Replacements in a minibinder against Nwi_0248

The target was the UPF0262 protein Nwi_0248 from Nitrobacter winogradskyi.

Target sequence: MSKETPSEDDSRHRIVAVTLDEDSIGRSGPDIEHERAIAIYDLVEKNLFAPEGAEGGPFTLHIAITGNRLMFDIRREDGAPVVTHLLSLTPFRRIVKDYFMICDSYYQAIRTATPDKIEAIDMGRRGIHDEGSRTLQERLNGKVHVDFETARRLFTLISVLHWKGNA

Starting binder: KKKKKKKKRKKIDFYFEAKVEKLVEYLLKEEGISEESLEFVYEIFIKRRRQNRDDFFFISFLLSIIKR

Modelled complex:
Amino acid sequence: MSKETPSEDDSRHRIVAVTLDEDSIGRSGPDIEHERAIAIYDLVEKNLFAPEGAEGGPFTLHIAITGNRLMFDIRREDGAPVVTHLLSLTPFRRIVKDYFMICDSYYQAIRTATPDKIEAIDMGRRGIHDEGSRTLQERLNGKVHVDFETARRLFTLISVLHWKGNA
Amino acid sequence: KKKKKKKKRKKIDFYFEAKVEKLVEYLLKEEGISEESLEFVYEIFIKRRRQNRDDFFFISFLLSIIKR
């Protein structure tokens, strides 16, 4: 007889706070810091985040970038460590680059192109974002279960962390 | 006395709408941009607003390009 069908409360399988490692990520100008804060707020507001083998949350997530790796340091709300995962950034670098490049194309299309072409580029940028989100979700498979909307928010945050901006 | 709290407009939705309005404002100052294209931009981000918020960073990046 199976005993593994508990009705988990969604409020337990989520991140309630995200912090960025100052030593490895550093600070940026005010505009980029604002966008980082918005991406974090949007992720934290609603998410599904279930580390494999963990009894429950809610969790906090500390993110660092060391070399070519993304580090997820996952803890319980009281600070107790749960797990640390390292993910290679290699599959994301090209996707993020393509995303920034198509954003430039979008602006040029607004200036010089028809609505049909603007819509095609808009669909393309959404497709690139979906690709990045699915790639992240796949790389987390077996480590942390996230739904696709959570993966989208995480990919957006990764993209913001690679944004160089004006400063 | 009864009352059910109505859904409250999220602060982040207000910021998103303000960013789109700022984008349109800057685009209106550009020469050669057709009204058709401006209305389509408004439709994409405001009228069609899909229920994900992936567009937030995208709008901010567009604004940074325009300001350069």

Every structure and every change in binding described here was computed, not measured.

With I44L/R68Q introduced into the starting binder, the predicted verdict for binding was no change. In helix 2, leucine lay against target D122 as isoleucine had. At the binder's C-terminus, glutamine gave up arginine's hydrogen bonds to target N166 and the G165 backbone, while binder Y15 gained contacts with target H34 and I38, perhaps in compensation. The starting design remained the running best.

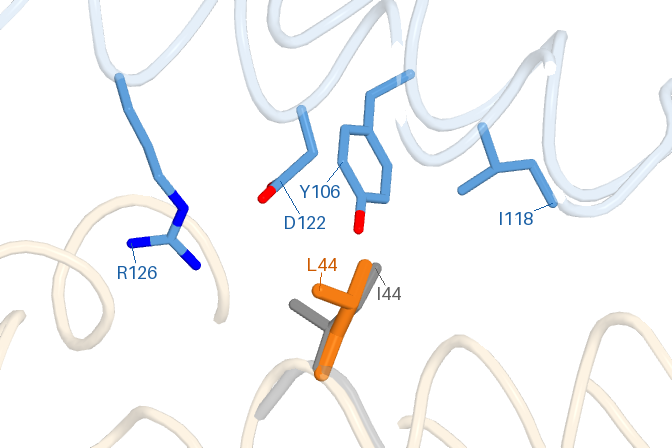
I44L with target Y106, I118, D122 and R126; in close-ups the old side chain is gray, the new one orange and target residues blue. Dashes in these pictures mark polar contacts in a single prediction; the text follows the consensus of the predictions, so the two can differ.

What D54E did to predicted binding was leave it as it was, and it was not kept. In the binder loop before helix 3, glutamate retained the contact with target H129 and the salt bridge to R152, and traded target R153 for R126. This basic patch seemed to accept either acid.

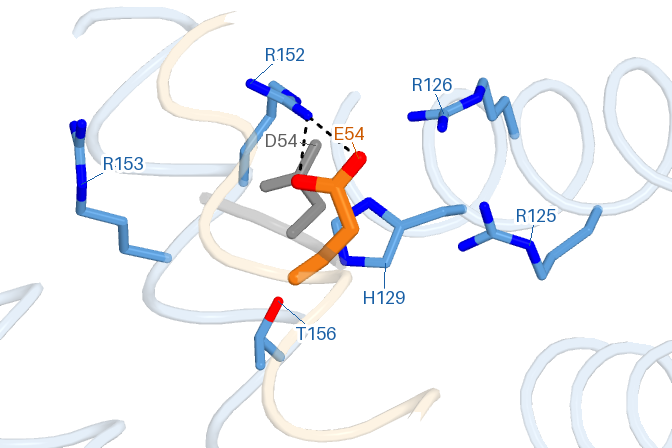
D54E among target R125, R126, H129, R152, R153 and T156.

After K8I, the binder was predicted to hold the target more tightly than the running best did. The helix 1 lysine had made no lasting contact, whereas isoleucine rested on target Y41, which also gained a hydrogen bond with the backbone of binder K5. Covering the aromatic ring with a nonpolar side chain probably helped. K8I was carried forward.

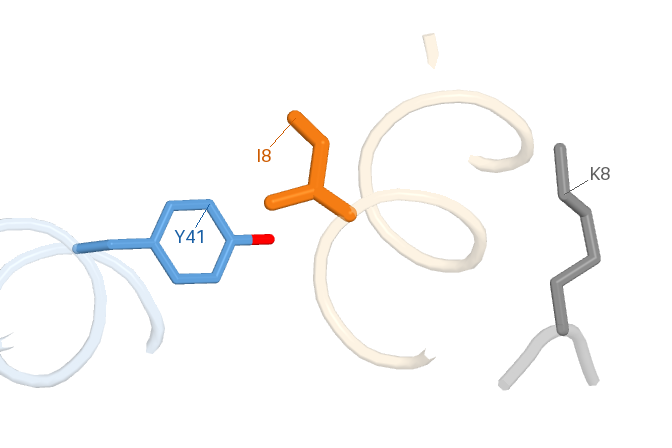
K8I beside target Y41, with the old binder laid onto the new pose.

Variant E36I behaved in the model as a binder equivalent to the running best and was set aside. Both side chains met target P115 from helix 2, so making this contact more hydrophobic apparently offered nothing extra.

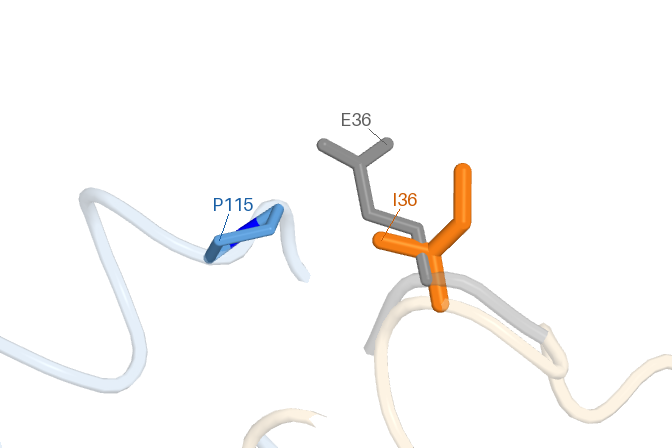
E36I beside target P115.

The F45A/D55F variant lost a great deal of predicted affinity. Alanine in helix 2 no longer reached target Y106. In the loop, phenylalanine leaned on target R125 but could not replace aspartate's salt bridges to R125 and R126, and neighbouring salt bridges rearranged. Either the missing ring or the missing charge could have been responsible; neither replacement was kept.

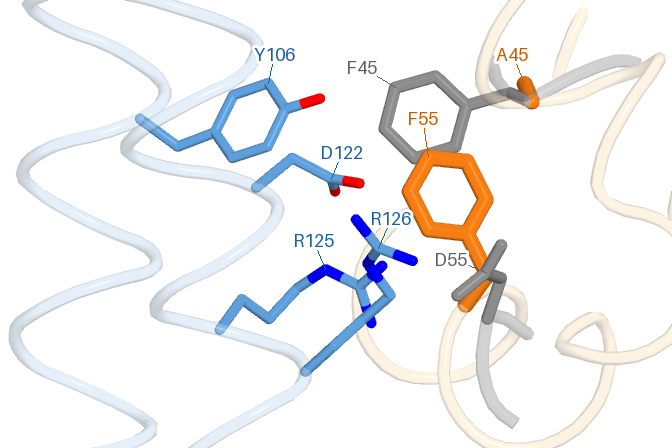
F45A and D55F with target Y106, D122, R125 and R126.

Upon R9V/D54L, the complex was predicted to form far less readily, and the pair was dropped. Valine in helix 1 lost the salt bridges to target D42 and E45. Leucine in the loop lost those to target R152 and R153, merely resting against R152. Removing complementary charge at two sites was the likely cost, though their shares could not be separated.

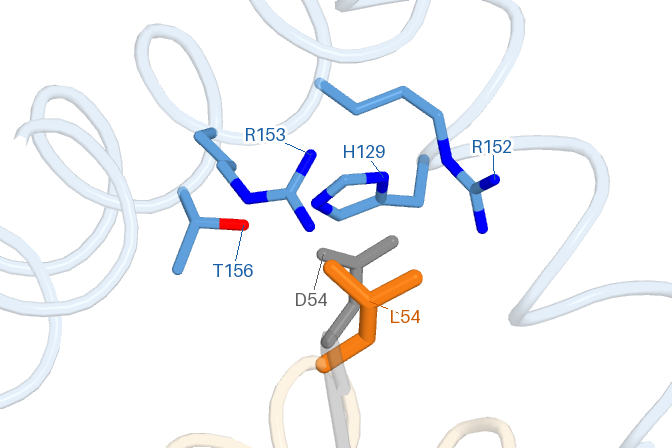
D54L with target H129, R152, R153 and T156.

With E36K introduced, the computed verdict was no change, and the running best stood. Lysine only grazed target P115, where glutamate had made fuller contact. Acidic, nonpolar and basic residues had now fared alike, suggesting that binder position 36 contributed little.

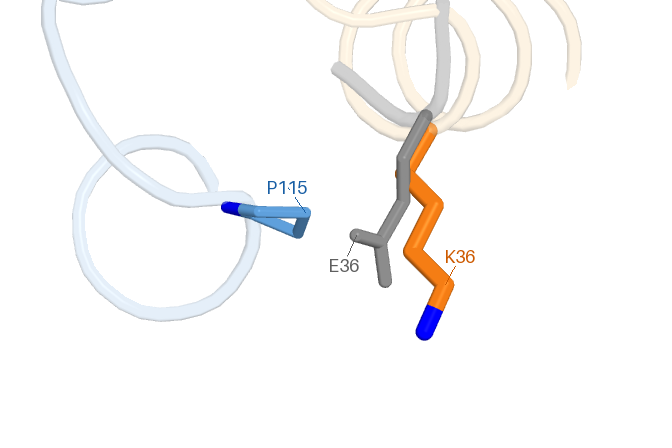
E36K beside target P115.

The effect of K5R on predicted binding was to leave it unchanged, so lysine stayed. The hydrogen bond to target Y41 came from the binder's backbone and survived the swap. Arginine sat near the like charge of target R14 without an evident penalty.

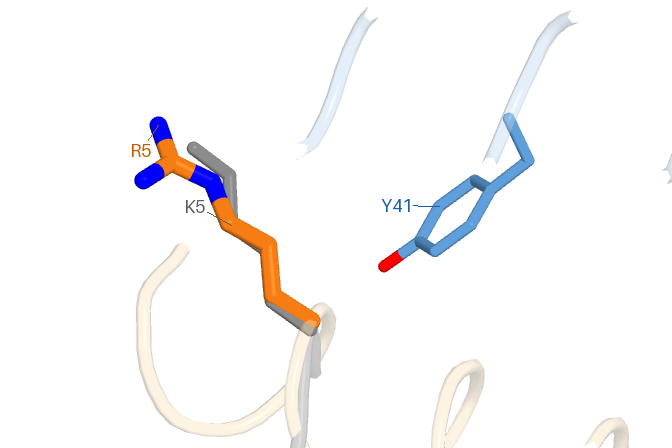
K5R beside target Y41.

After I66A, the modelled binder held on more tightly than the running best. Alanine in helix 3 still touched target Y107, while binder D55 lost its salt bridge to target R126 and binder F57 its contact with target Y99. These contacts did not explain the gain, although a small residue may fit more easily beside Y107. I66A joined K8I in the running best.

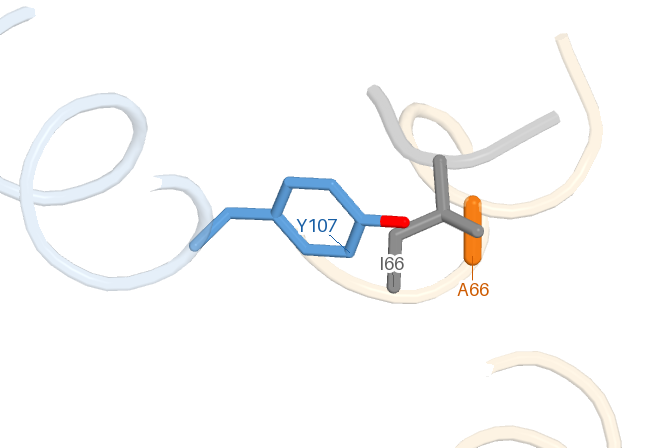
I66A beside target Y107.

Variant R9K/F40M behaved as a compromised binder in the prediction and was discarded. Lysine kept the charge at position 9 but not the salt bridges to target D42 and E45. Methionine in helix 2 met target P115, I118 and E119, as phenylalanine had. The shorter basic side chain, the loss of the flat ring, or both may have mattered.

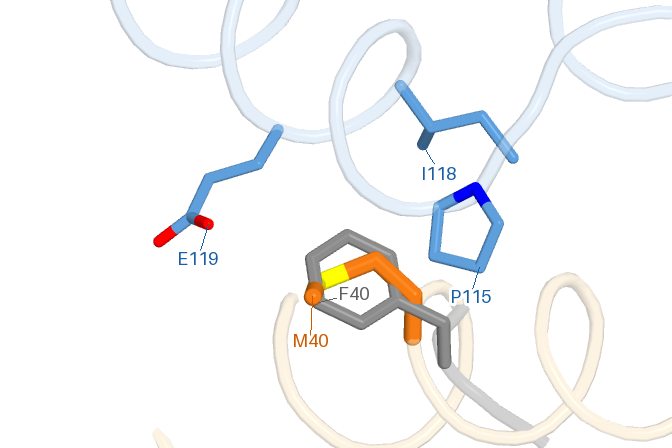
F40M with target P115, I118 and E119.

The F56T variant suffered a large loss of predicted affinity and was rejected. Phenylalanine in helix 3 had covered target E35 and I38; threonine only brushed target R94. The whole binder shifted, losing the salt bridge from its K19 to target E35 and the contacts from its D54 to target H129 and T156. The ring appeared to help seat the binder.

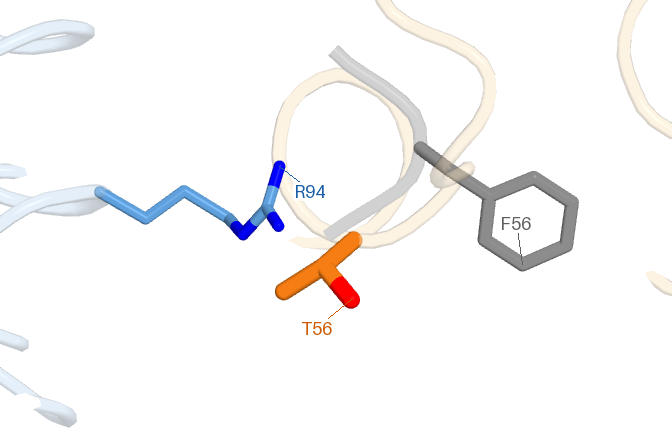
F56T near target R94, with the old binder laid onto the new pose.

Upon F58M, the complex was expected to form less readily, so phenylalanine stayed. From helix 3, methionine reached the same target residues, C103, Y106 and R125. The list of partners thus gave no reason for the loss, but a rigid ring may fill that space better than a flexible chain.

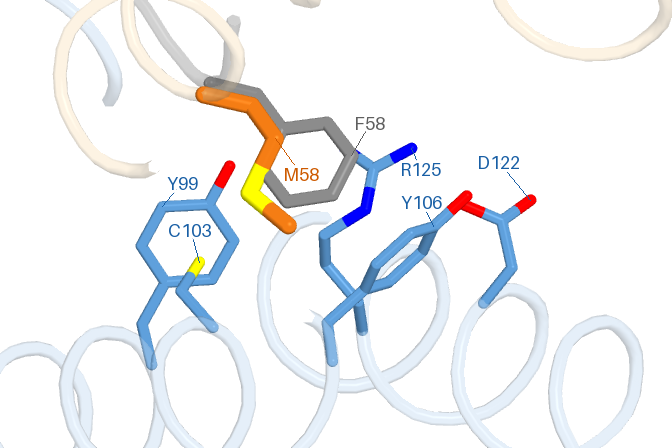
F58M among target Y99, C103, Y106, D122 and R125.

With R48L/F58Y introduced, the predicted verdict was impairment, and neither was retained. Leucine in helix 2 gave up salt bridges to target E119 and D122. Tyrosine stayed against target Y106 and R125 but lost C103, possibly because its hydroxyl needed room or a polar partner. Either replacement could account for the decline.

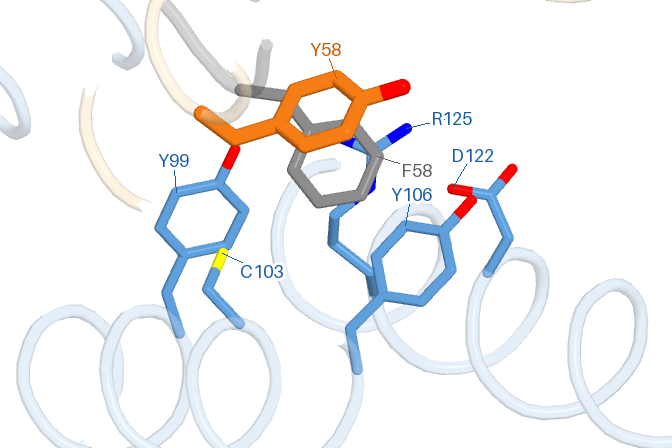
F58Y among target Y99, C103, Y106, D122 and R125.

What F45W/R68Q did to predicted binding was strengthen it. Tryptophan preserved the contact with target Y106, added a hydrogen bond to it and extended to target I110, as a larger ring bearing an NH can. Binder position 68 had no steady partner before or after. The new contacts offered a plausible explanation, but neither replacement was tested alone. Both were carried forward.

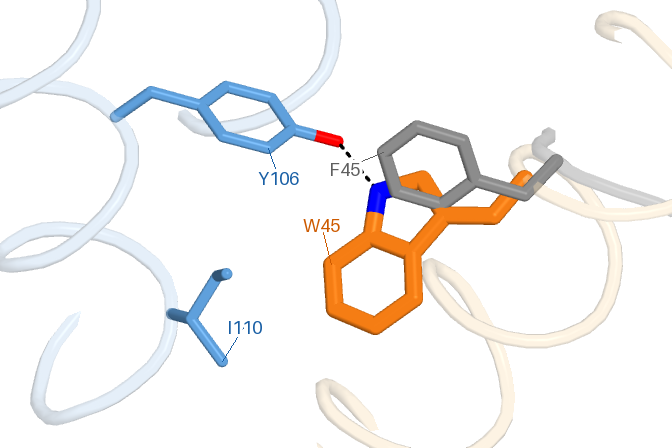
F45W with target Y106 and I110.

After R48K/F56H, the binder was predicted to hold on about as tightly as the running best, which stayed in place. Lysine lost the salt bridge to target E119 but also escaped the like charge of target R126. Histidine kept the contact with target I38 and hydrogen-bonded to E35. Unlike threonine, it retained a flat ring, which may be what position 56 needed.

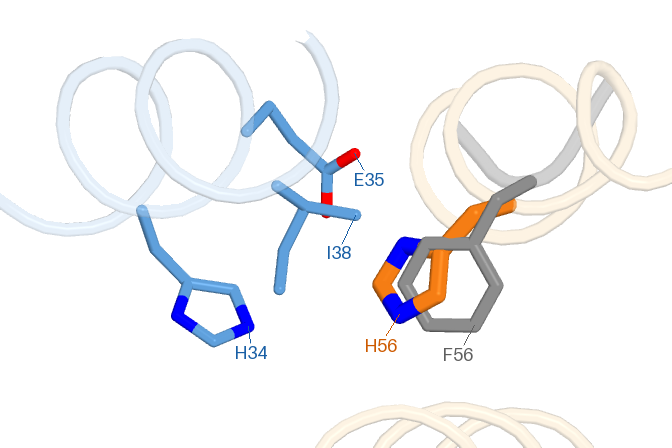
F56H with target H34, E35 and I38.

Variant L23A/F40M behaved as a severely compromised binder in the model and was dropped. Methionine kept phenylalanine's contacts with target P115 and E119, and alanine lost only a glancing contact with target Y107. Elsewhere, salt bridges from binder R9 to target D42 and binder E30 to target R111 disappeared. L23 in helix 1 may have supported the binder's own fold, but its effect could not be separated from that of F40M.

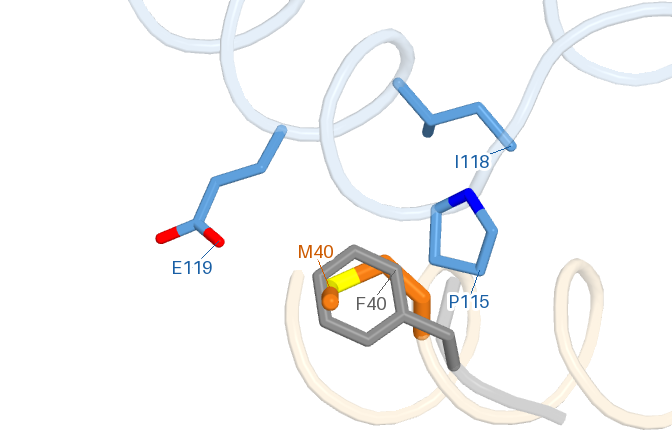
F40M beside target P115, I118 and E119.

The L62F variant lost much of its predicted affinity and was not kept. Leucine in helix 3 had touched target Y106 and Y107, and phenylalanine added C103 and I110. However, binder L27 lost target I110, binder E30 lost target R111 and binder F56 lost target E35. The bulkier ring probably won its contacts by disturbing others.

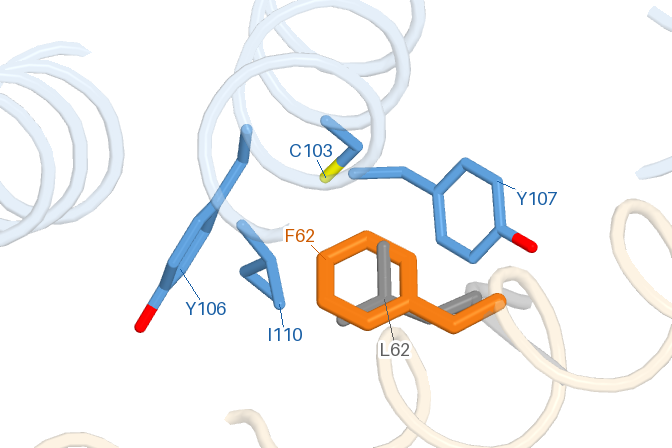
L62F among target C103, Y106, Y107 and I110.

Upon R9E, the complex was predicted to form as readily as before, and arginine stayed. Glutamate lost the salt bridges to target D42 and E45 and sat near the like charge of E45, but hydrogen-bonded to target Y41. Binder K5 picked up a salt bridge to target E45, perhaps compensating. Lost R9 bridges therefore seemed an insufficient explanation for the earlier paired variants.

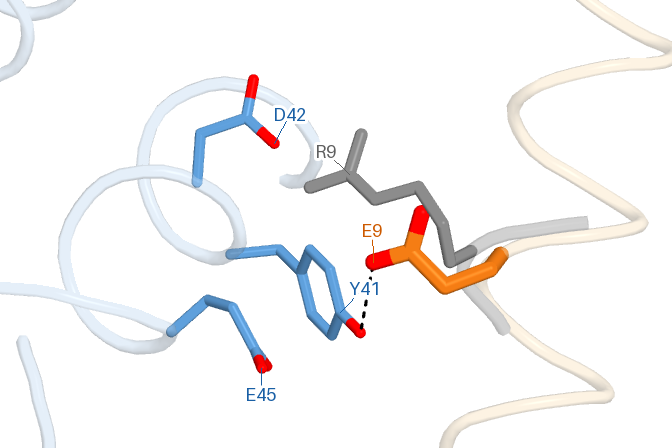
R9E with target Y41, D42 and E45.

With A66Y introduced, the computed verdict was impairment, so alanine stayed. Tyrosine still lay against target Y107, but binder L27 lost that residue and binder L62 lost target Y106. With alanine ahead of both isoleucine and tyrosine, crowding was the likely cause.

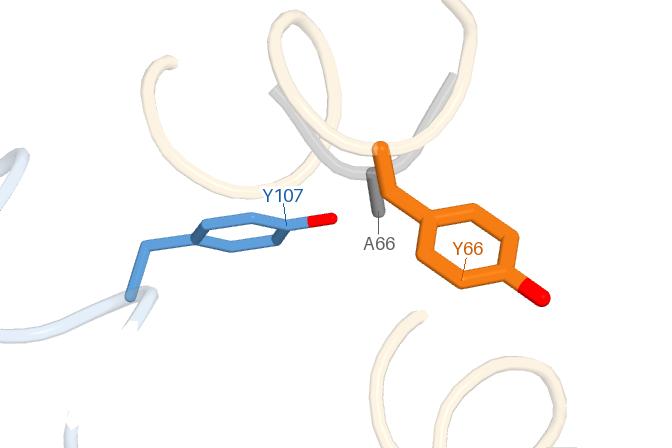
A66Y beside target Y107.

The best design overall was K8I/F45W/I66A/R68Q. It was predicted to bind far better than the start, with a confidently modelled interface.

Final binder: KKKKKKKIRKKIDFYFEAKVEKLVEYLLKEEGISEESLEFVYEIWIKRRRQNRDDFFFISFLLSIAKQ

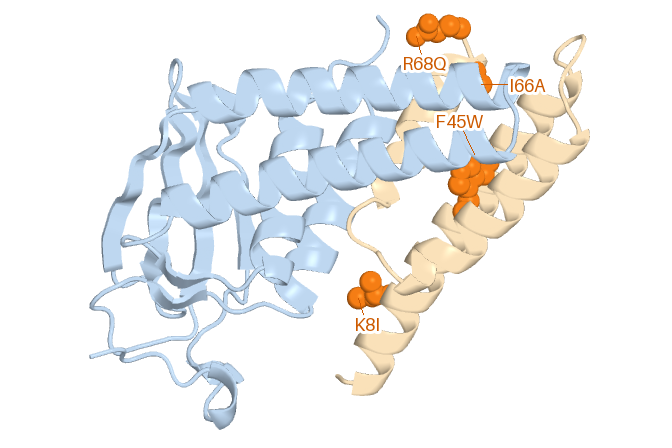
The final complex, with the target pale blue, the binder pale orange and side chains that differ from the start as orange spheres.

The predictions favored an interface built around the aromatic residues of binder helix 3: a ring at 56 against target E35 and I38, and phenylalanine at 58 against target C103, Y106 and R125. Binder F57 and F61 lay against target F100 and W163 but were never varied. Near target Y106, Y107 and I110, the preferred size depended on position: leucine at 62, alanine at 66 and tryptophan at 45, the last tested only alongside R68Q. A nonpolar residue at binder position 8 suited target Y41.

The predictions also favored keeping acids at binder 54 and 55, facing target R125, R152 and R153, and keeping binder L23 and F40, although the losses at these sites all came from paired replacements. Binder positions 5 and 36 were tolerant, and 9 accepted a charge reversal. The changes to avoid were extra bulk at 62 or 66 and removal of the ring at 56 or 58.